# Reading an antibody interface on a DUF488 protein

The target is a DUF488 domain-containing protein from a Candidatus Bathyarchaeota archaeon, and the sequence used here may be just one domain of it. The site consists of helices and adjoining loops, where hydrophobic side chains lie among many charged ones.

Target sequence: MVKVYTIGYAEREISDFINILKKHNVTVLVDIRRFPKSKYPAFEKENLKSILKKNGLKYVFLGESLGGFVKGGYEKYMKTQKFRDGFKVLLDLIEKETVMLMCREKKAKYCHRRFIANLLEKLGVKVIHL

The binder is an antibody Fv, made of heavy and light variable domains.

Starting design: VH: EVQLVQSGAEVKKPGSSVKVSCKASGGSISKHHISWVRQAPGQGLEWMGVIIHIYDLINYAQKFQGRVTITADESTSTAYMELSSLRSEDTAVYYCARREYDDETGISKEYWGQGTLVTVSS VL: NFMLTQPHSVSESPGKTVTISCTRSSGSIGRMNVQWYQQRPGSAPTTVIYDNDKRASGVPDRFSGSIDSSSNSASLTISGLKTEDEADYYCQSLDVHNQVYVFGGGTKLTVL

Residues are numbered sequentially along each chain. Every structure and every effect on binding described here comes from computation, not experiment. Each mutant is built on the best design so far, the current lead, and compared with it.

## The heavy loops and light CDR-L3

What does heavy Y101F, which removes a hydroxyl from CDR-H3, do to the starting design? It is predicted to be tolerated, with no clear gain, so tyrosine stays. Both rings rest against target Glu121, which suggests that the ring supplies the contact and the hydroxyl adds little.

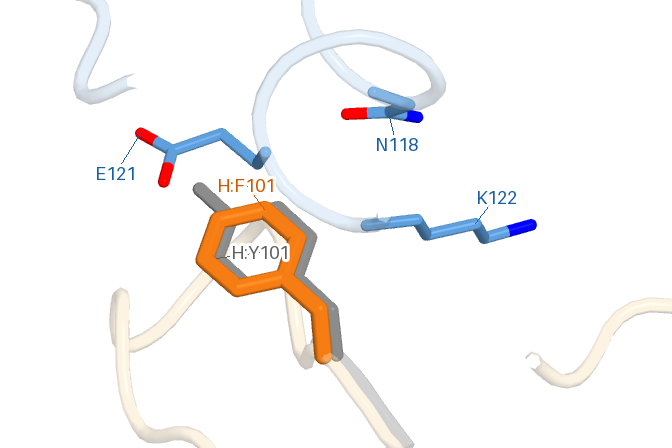
Heavy Y101F is shown with the old side chain in gray, the new one in orange and target Asn118, Glu121 and Lys122 in blue. Only one of the repeated predictions is pictured each time, with dashes for its possible hydrogen bonds; the discussion ignores those that don't recur across predictions.

Does moving a branch point matter, as in heavy L57I in CDR-H2? This mutation is predicted to impair binding and is set aside. Leucine only grazes target Leu119 and Leu123, whereas isoleucine settles against Leu119. Elsewhere, heavy Ile54 gains a backbone hydrogen bond to target Lys79, and light Arg31 gains packing with target Glu97. These added contacts leave the poorer result unexplained.

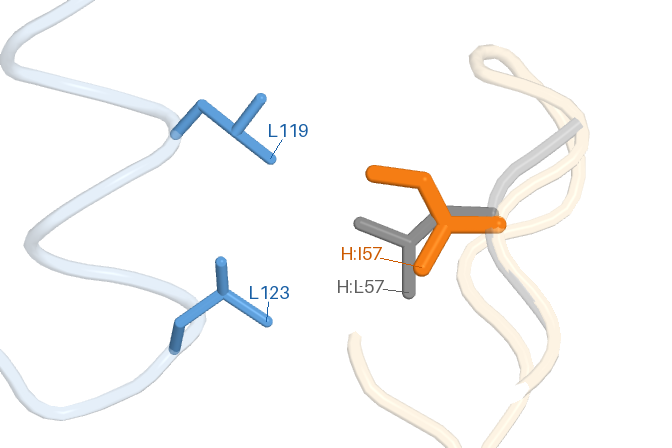
Heavy L57I appears beside target Leu119 and Leu123.

How does light H97Y fare in CDR-L3? It is predicted to destabilize the complex, so histidine remains. The histidine hydrogen-bonds to target Asp92, while tyrosine gives up that bond and makes one through its backbone to target Lys88. The larger ring probably cannot place its polar group where the carboxylate can use it.

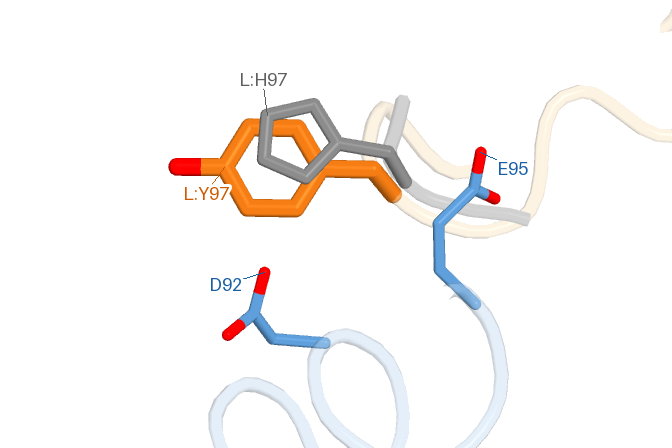
Light H97Y is drawn with target Asp92 and Glu95.

What about the same exchange in CDR-H1, heavy H33Y? The predicted effect is severely damaging, and the mutant is dropped. Histidine makes only glancing contact with target Lys122, yet with tyrosine the antibody cannot be placed reliably on the target. A bigger rigid ring may not fit, though there is no dependable structure to confirm this.

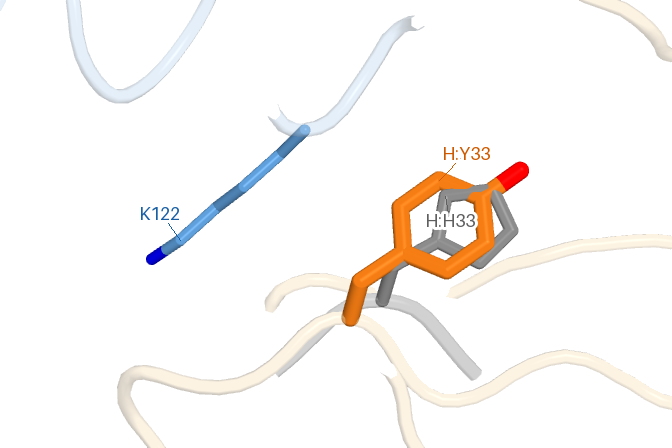
This close-up shows heavy H33Y and target Lys122.

Suppose heavy Y55W enlarges an aromatic ring in CDR-H2: what follows? Binding is predicted to be impaired, and tyrosine is kept. Tyrosine lies against target Met78 and Leu119, both good hydrophobic partners for a ring. Tryptophan retains them, reaches target Lys122 and adds a backbone hydrogen bond to target Arg84, so the contacts alone do not account for the loss.

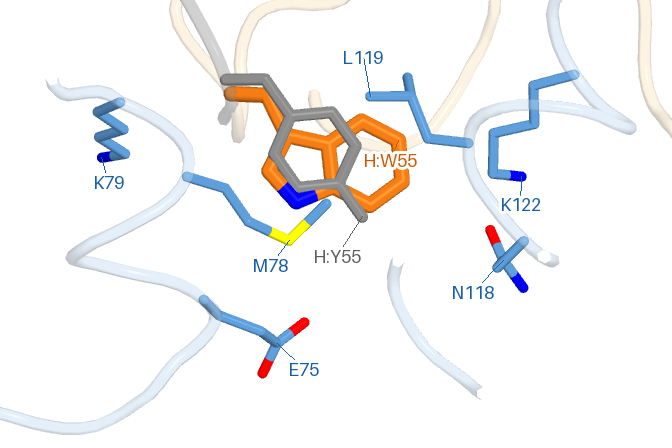
Heavy Y55W is seen among target Glu75, Met78, Lys79, Asn118, Leu119 and Lys122.

Next door, what comes of heavy I54L? It is predicted to be neutral, leaving the current lead in place. Either side chain merely brushes target Glu75 and Lys79, so the position of the branch probably matters little at this loose contact.

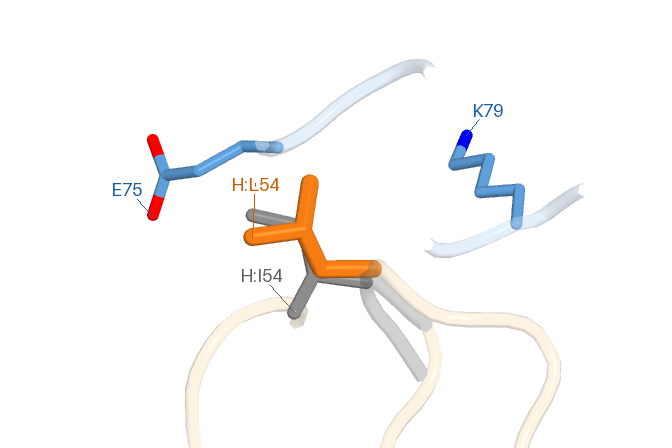
Target Glu75 and Lys79 are drawn alongside heavy I54L.

## Around target Asp92 and Leu119

What happens when light H97S puts a small polar residue in CDR-L3? The mutation is predicted to improve binding, and this mutant becomes the current lead. Serine preserves the hydrogen bond that histidine makes to target Asp92 and adds the backbone bond to target Lys88. Tyrosine makes only the latter, so the advantage seems to lie in a hydroxyl on a side chain short enough to allow both.

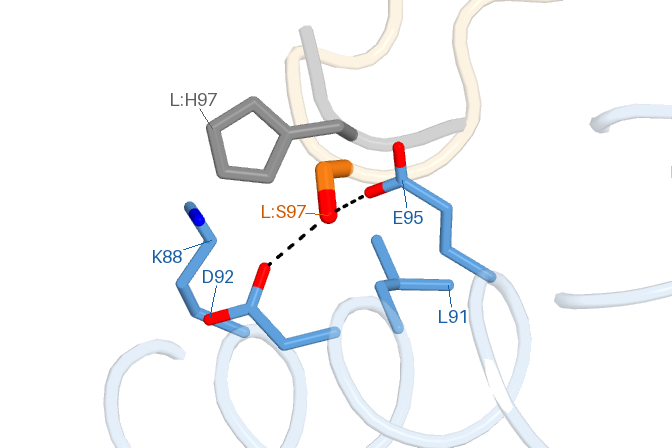
Light H97S is shown with target Lys88, Leu91, Asp92 and Glu95.

With that serine in place, how does heavy L57I behave? Once more it is predicted to be damaging, and leucine stays. In the current lead, heavy Leu57 sits against target Leu123. Isoleucine shifts to target Leu119, and light Met32 loses its contact with target Val125. The agreement across both backgrounds suggests that branching close to the backbone suits this position poorly.

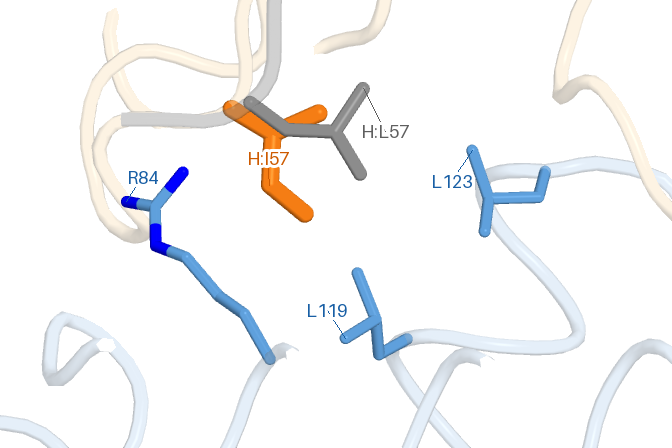
This view of heavy L57I includes target Arg84, Leu119 and Leu123.

## The target's acidic stretch and the helix end at Lys122

What does a charge reversal in CDR-L1, light R31D, bring? It is predicted to destabilize the complex greatly and is not kept. Arginine lies against target Val2 and hydrogen-bonds to the backbone of target Ile94, Glu95 and Glu97. With aspartate, no reliable bound arrangement emerges. A plausible cause is repulsion between the new carboxylate and the nearby glutamates and backbone carbonyls.

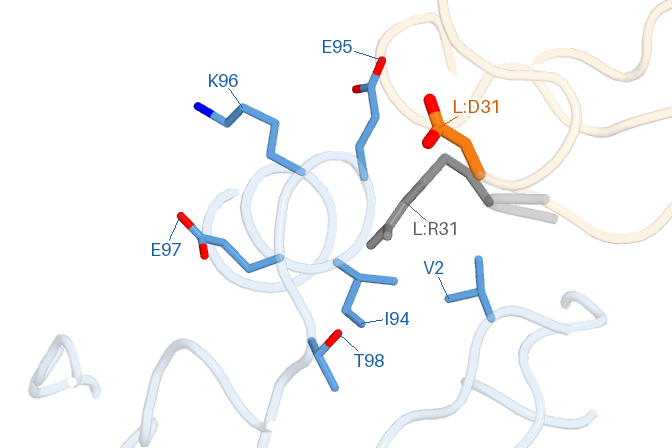
The light R31D mutant is laid onto the current lead's pose, beside target Val2, Ile94, Glu95, Lys96, Glu97 and Thr98.

How much does one carbon count in heavy I52V, in CDR-H2? Its removal is predicted to impair binding sharply, so isoleucine is retained. Isoleucine presses against target Lys122, which valine scarcely reaches. Lysine has a long hydrocarbon stem beneath its charge, and covering that stem may be what matters here.

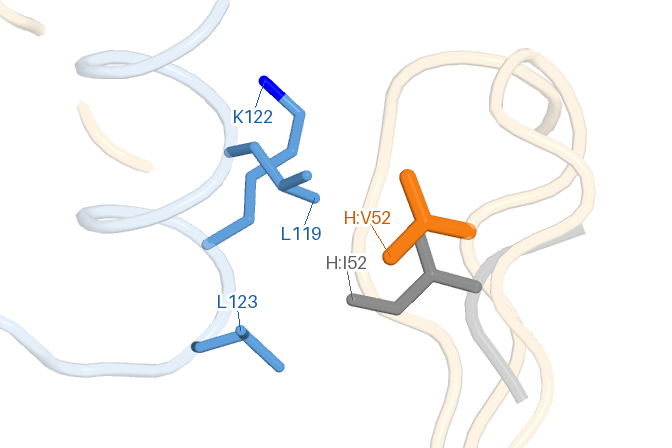
Heavy I52V appears with target Leu119, Lys122 and Leu123.

What if light S97I makes that CDR-L3 position hydrophobic? This is predicted to be highly damaging, and serine stays. Isoleucine touches target Asp92 and Glu95 but loses serine's hydrogen bonds to target Lys88 and Asp92. It probably shields acidic groups from water without offering them a polar partner.

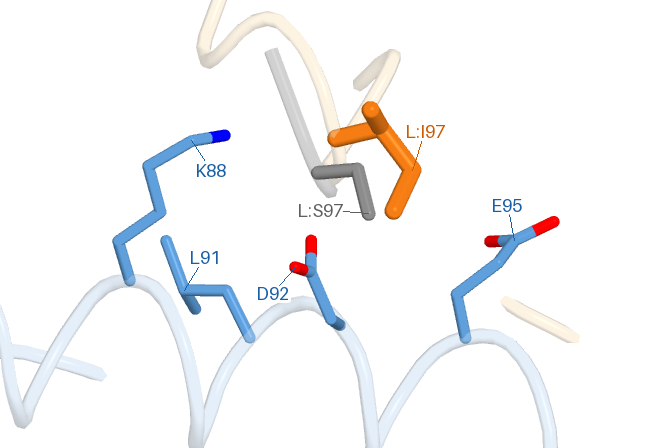
Target Lys88, Leu91, Asp92 and Glu95 are drawn near light S97I.

And what of heavy H33R, which places a long, charged side chain in CDR-H1? It is predicted to be strongly advantageous, and it joins light Ser97 in the current lead. Where histidine hardly meets target Lys122, arginine hydrogen-bonds to the backbone of both Lys122 and Leu123. Heavy Ile52 also gains contact with target Leu123, as does light Val96 with target Ile94, although heavy Tyr101 loses a hydrogen bond to target Glu121. Carbonyls at the end of a helix often lack partners, and a flexible arginine may reach them where neither histidine nor tyrosine can.

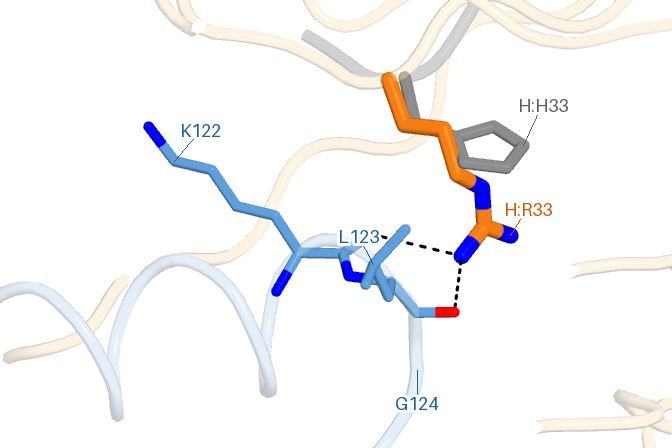
Heavy H33R is shown beside target Lys122, Leu123 and Gly124.

## Light CDR-L1 and CDR-L3 against the target's loops

What is the effect of shortening a CDR-L1 side chain with light R31S? The change is predicted to be tolerated but brings no clear benefit, so arginine remains. In the current lead, arginine contacts target Lys3, Glu95 and Lys96 and bonds to the backbone of target Glu95 and Glu97. Serine only skims target Met1, Lys3 and Glu95. Arginine's contacts thus appear dispensable, perhaps because its charge near Lys3 offsets them. The aspartate result more likely reflects added negative charge than lost bonds.

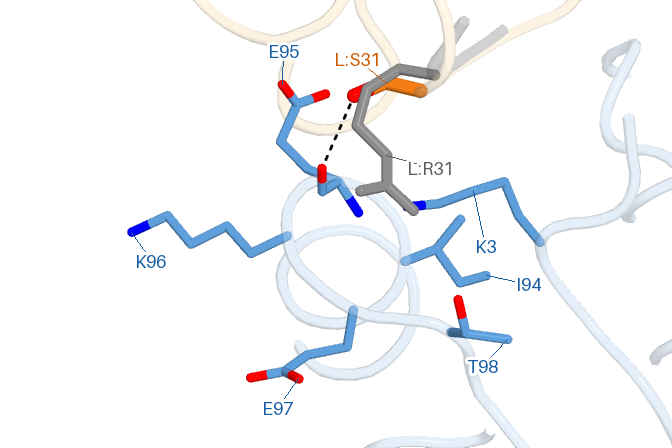
Light R31S appears with target Lys3, Ile94, Glu95, Lys96, Glu97 and Thr98.

How does the complex respond to light L94V in CDR-L3? A large destabilization is predicted, and leucine is kept. Leucine only lightly touches target Leu123 and Val125 in the current lead, and valine is similarly loose against target Leu123 and Gly124. Across the interface, however, heavy Arg33 loses its bond to target Leu123, and heavy Ile52 comes away from target Lys122 and Leu123. New contacts of heavy Asp103 with target Asn118 and light Val96 with target Val125 evidently do not compensate. The leucine may act indirectly, helping to position the heavy chain.

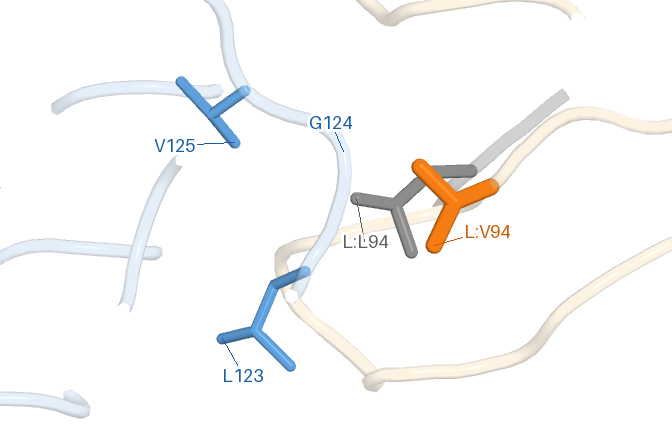
This close-up shows light L94V with target Leu123, Gly124 and Val125.

What does proline do in CDR-L1, as light N33P? It is predicted to stabilize the complex and is carried forward. Asparagine's hydrogen bond to the backbone of target Met1 gives way to packing against target Met1 and Lys126. Heavy Arg99 gains a bond to the backbone of target Glu121, and light Asp95 no longer sits close to the like-charged target Glu95. Against that, heavy Ile52 loses contact with target Leu123, and heavy Arg99 and Asp103 approach like charges on target Lys126 and Glu121, respectively. Proline's packing, and perhaps a stiffer loop, seem to outweigh those costs.

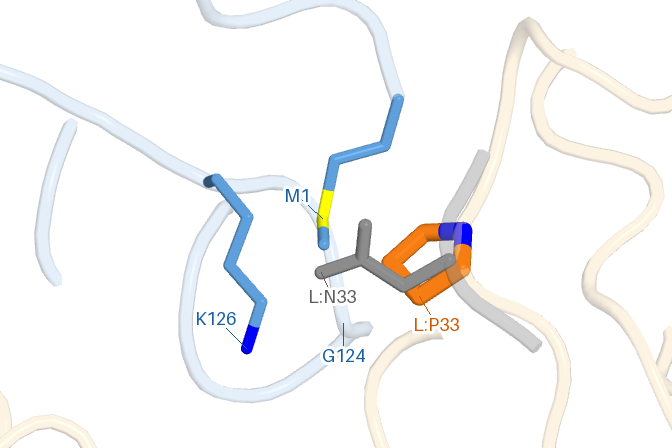
Light N33P is drawn with target Met1, Gly124 and Lys126.

## The whole interface

The best design carries heavy H33R, light N33P and light H97S, and it is predicted to bind far better than the start, with a confidently modelled interface.

Final design: VH: EVQLVQSGAEVKKPGSSVKVSCKASGGSISKHRISWVRQAPGQGLEWMGVIIHIYDLINYAQKFQGRVTITADESTSTAYMELSSLRSEDTAVYYCARREYDDETGISKEYWGQGTLVTVSS VL: NFMLTQPHSVSESPGKTVTISCTRSSGSIGRMPVQWYQQRPGSAPTTVIYDNDKRASGVPDRFSGSIDSSSNSASLTISGLKTEDEADYYCQSLDVSNQVYVFGGGTKLTVL

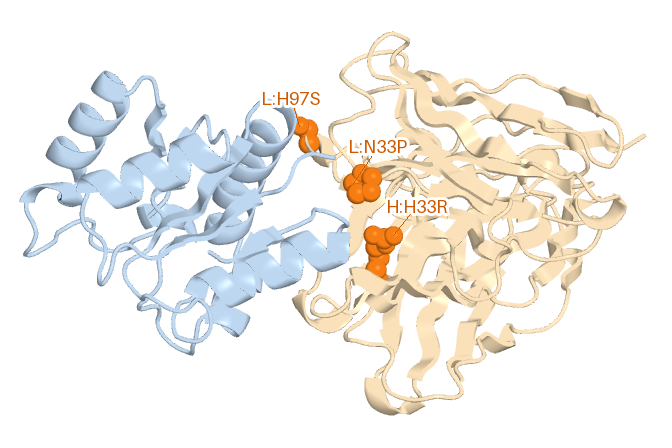
The final complex shows the target in pale blue, the binder in pale orange and the side chains that differ from the start as orange spheres.

So what does this target want from a binder? Around target Lys122 and Leu123, the predictions favor a long hydrogen-bond donor, arginine, at heavy position 33. They also favor particular hydrophobic shapes nearby: isoleucine at heavy 52, leucine at heavy 57 and light 94, and tyrosine at heavy 55 against target Met78 and Leu119. Facing target Asp92, they prefer a small polar serine at light 97, and beside target Met1 and Lys126, a proline at light 33.

There is predicted latitude for phenylalanine at heavy 101, leucine at heavy 54 and serine at light 31. The predictions argue against negative charge at light 31, bulky or nonpolar side chains at light 97, larger rings at heavy 33 and 55, isoleucine at heavy 57, and trimming heavy 52 or light 94 to valine.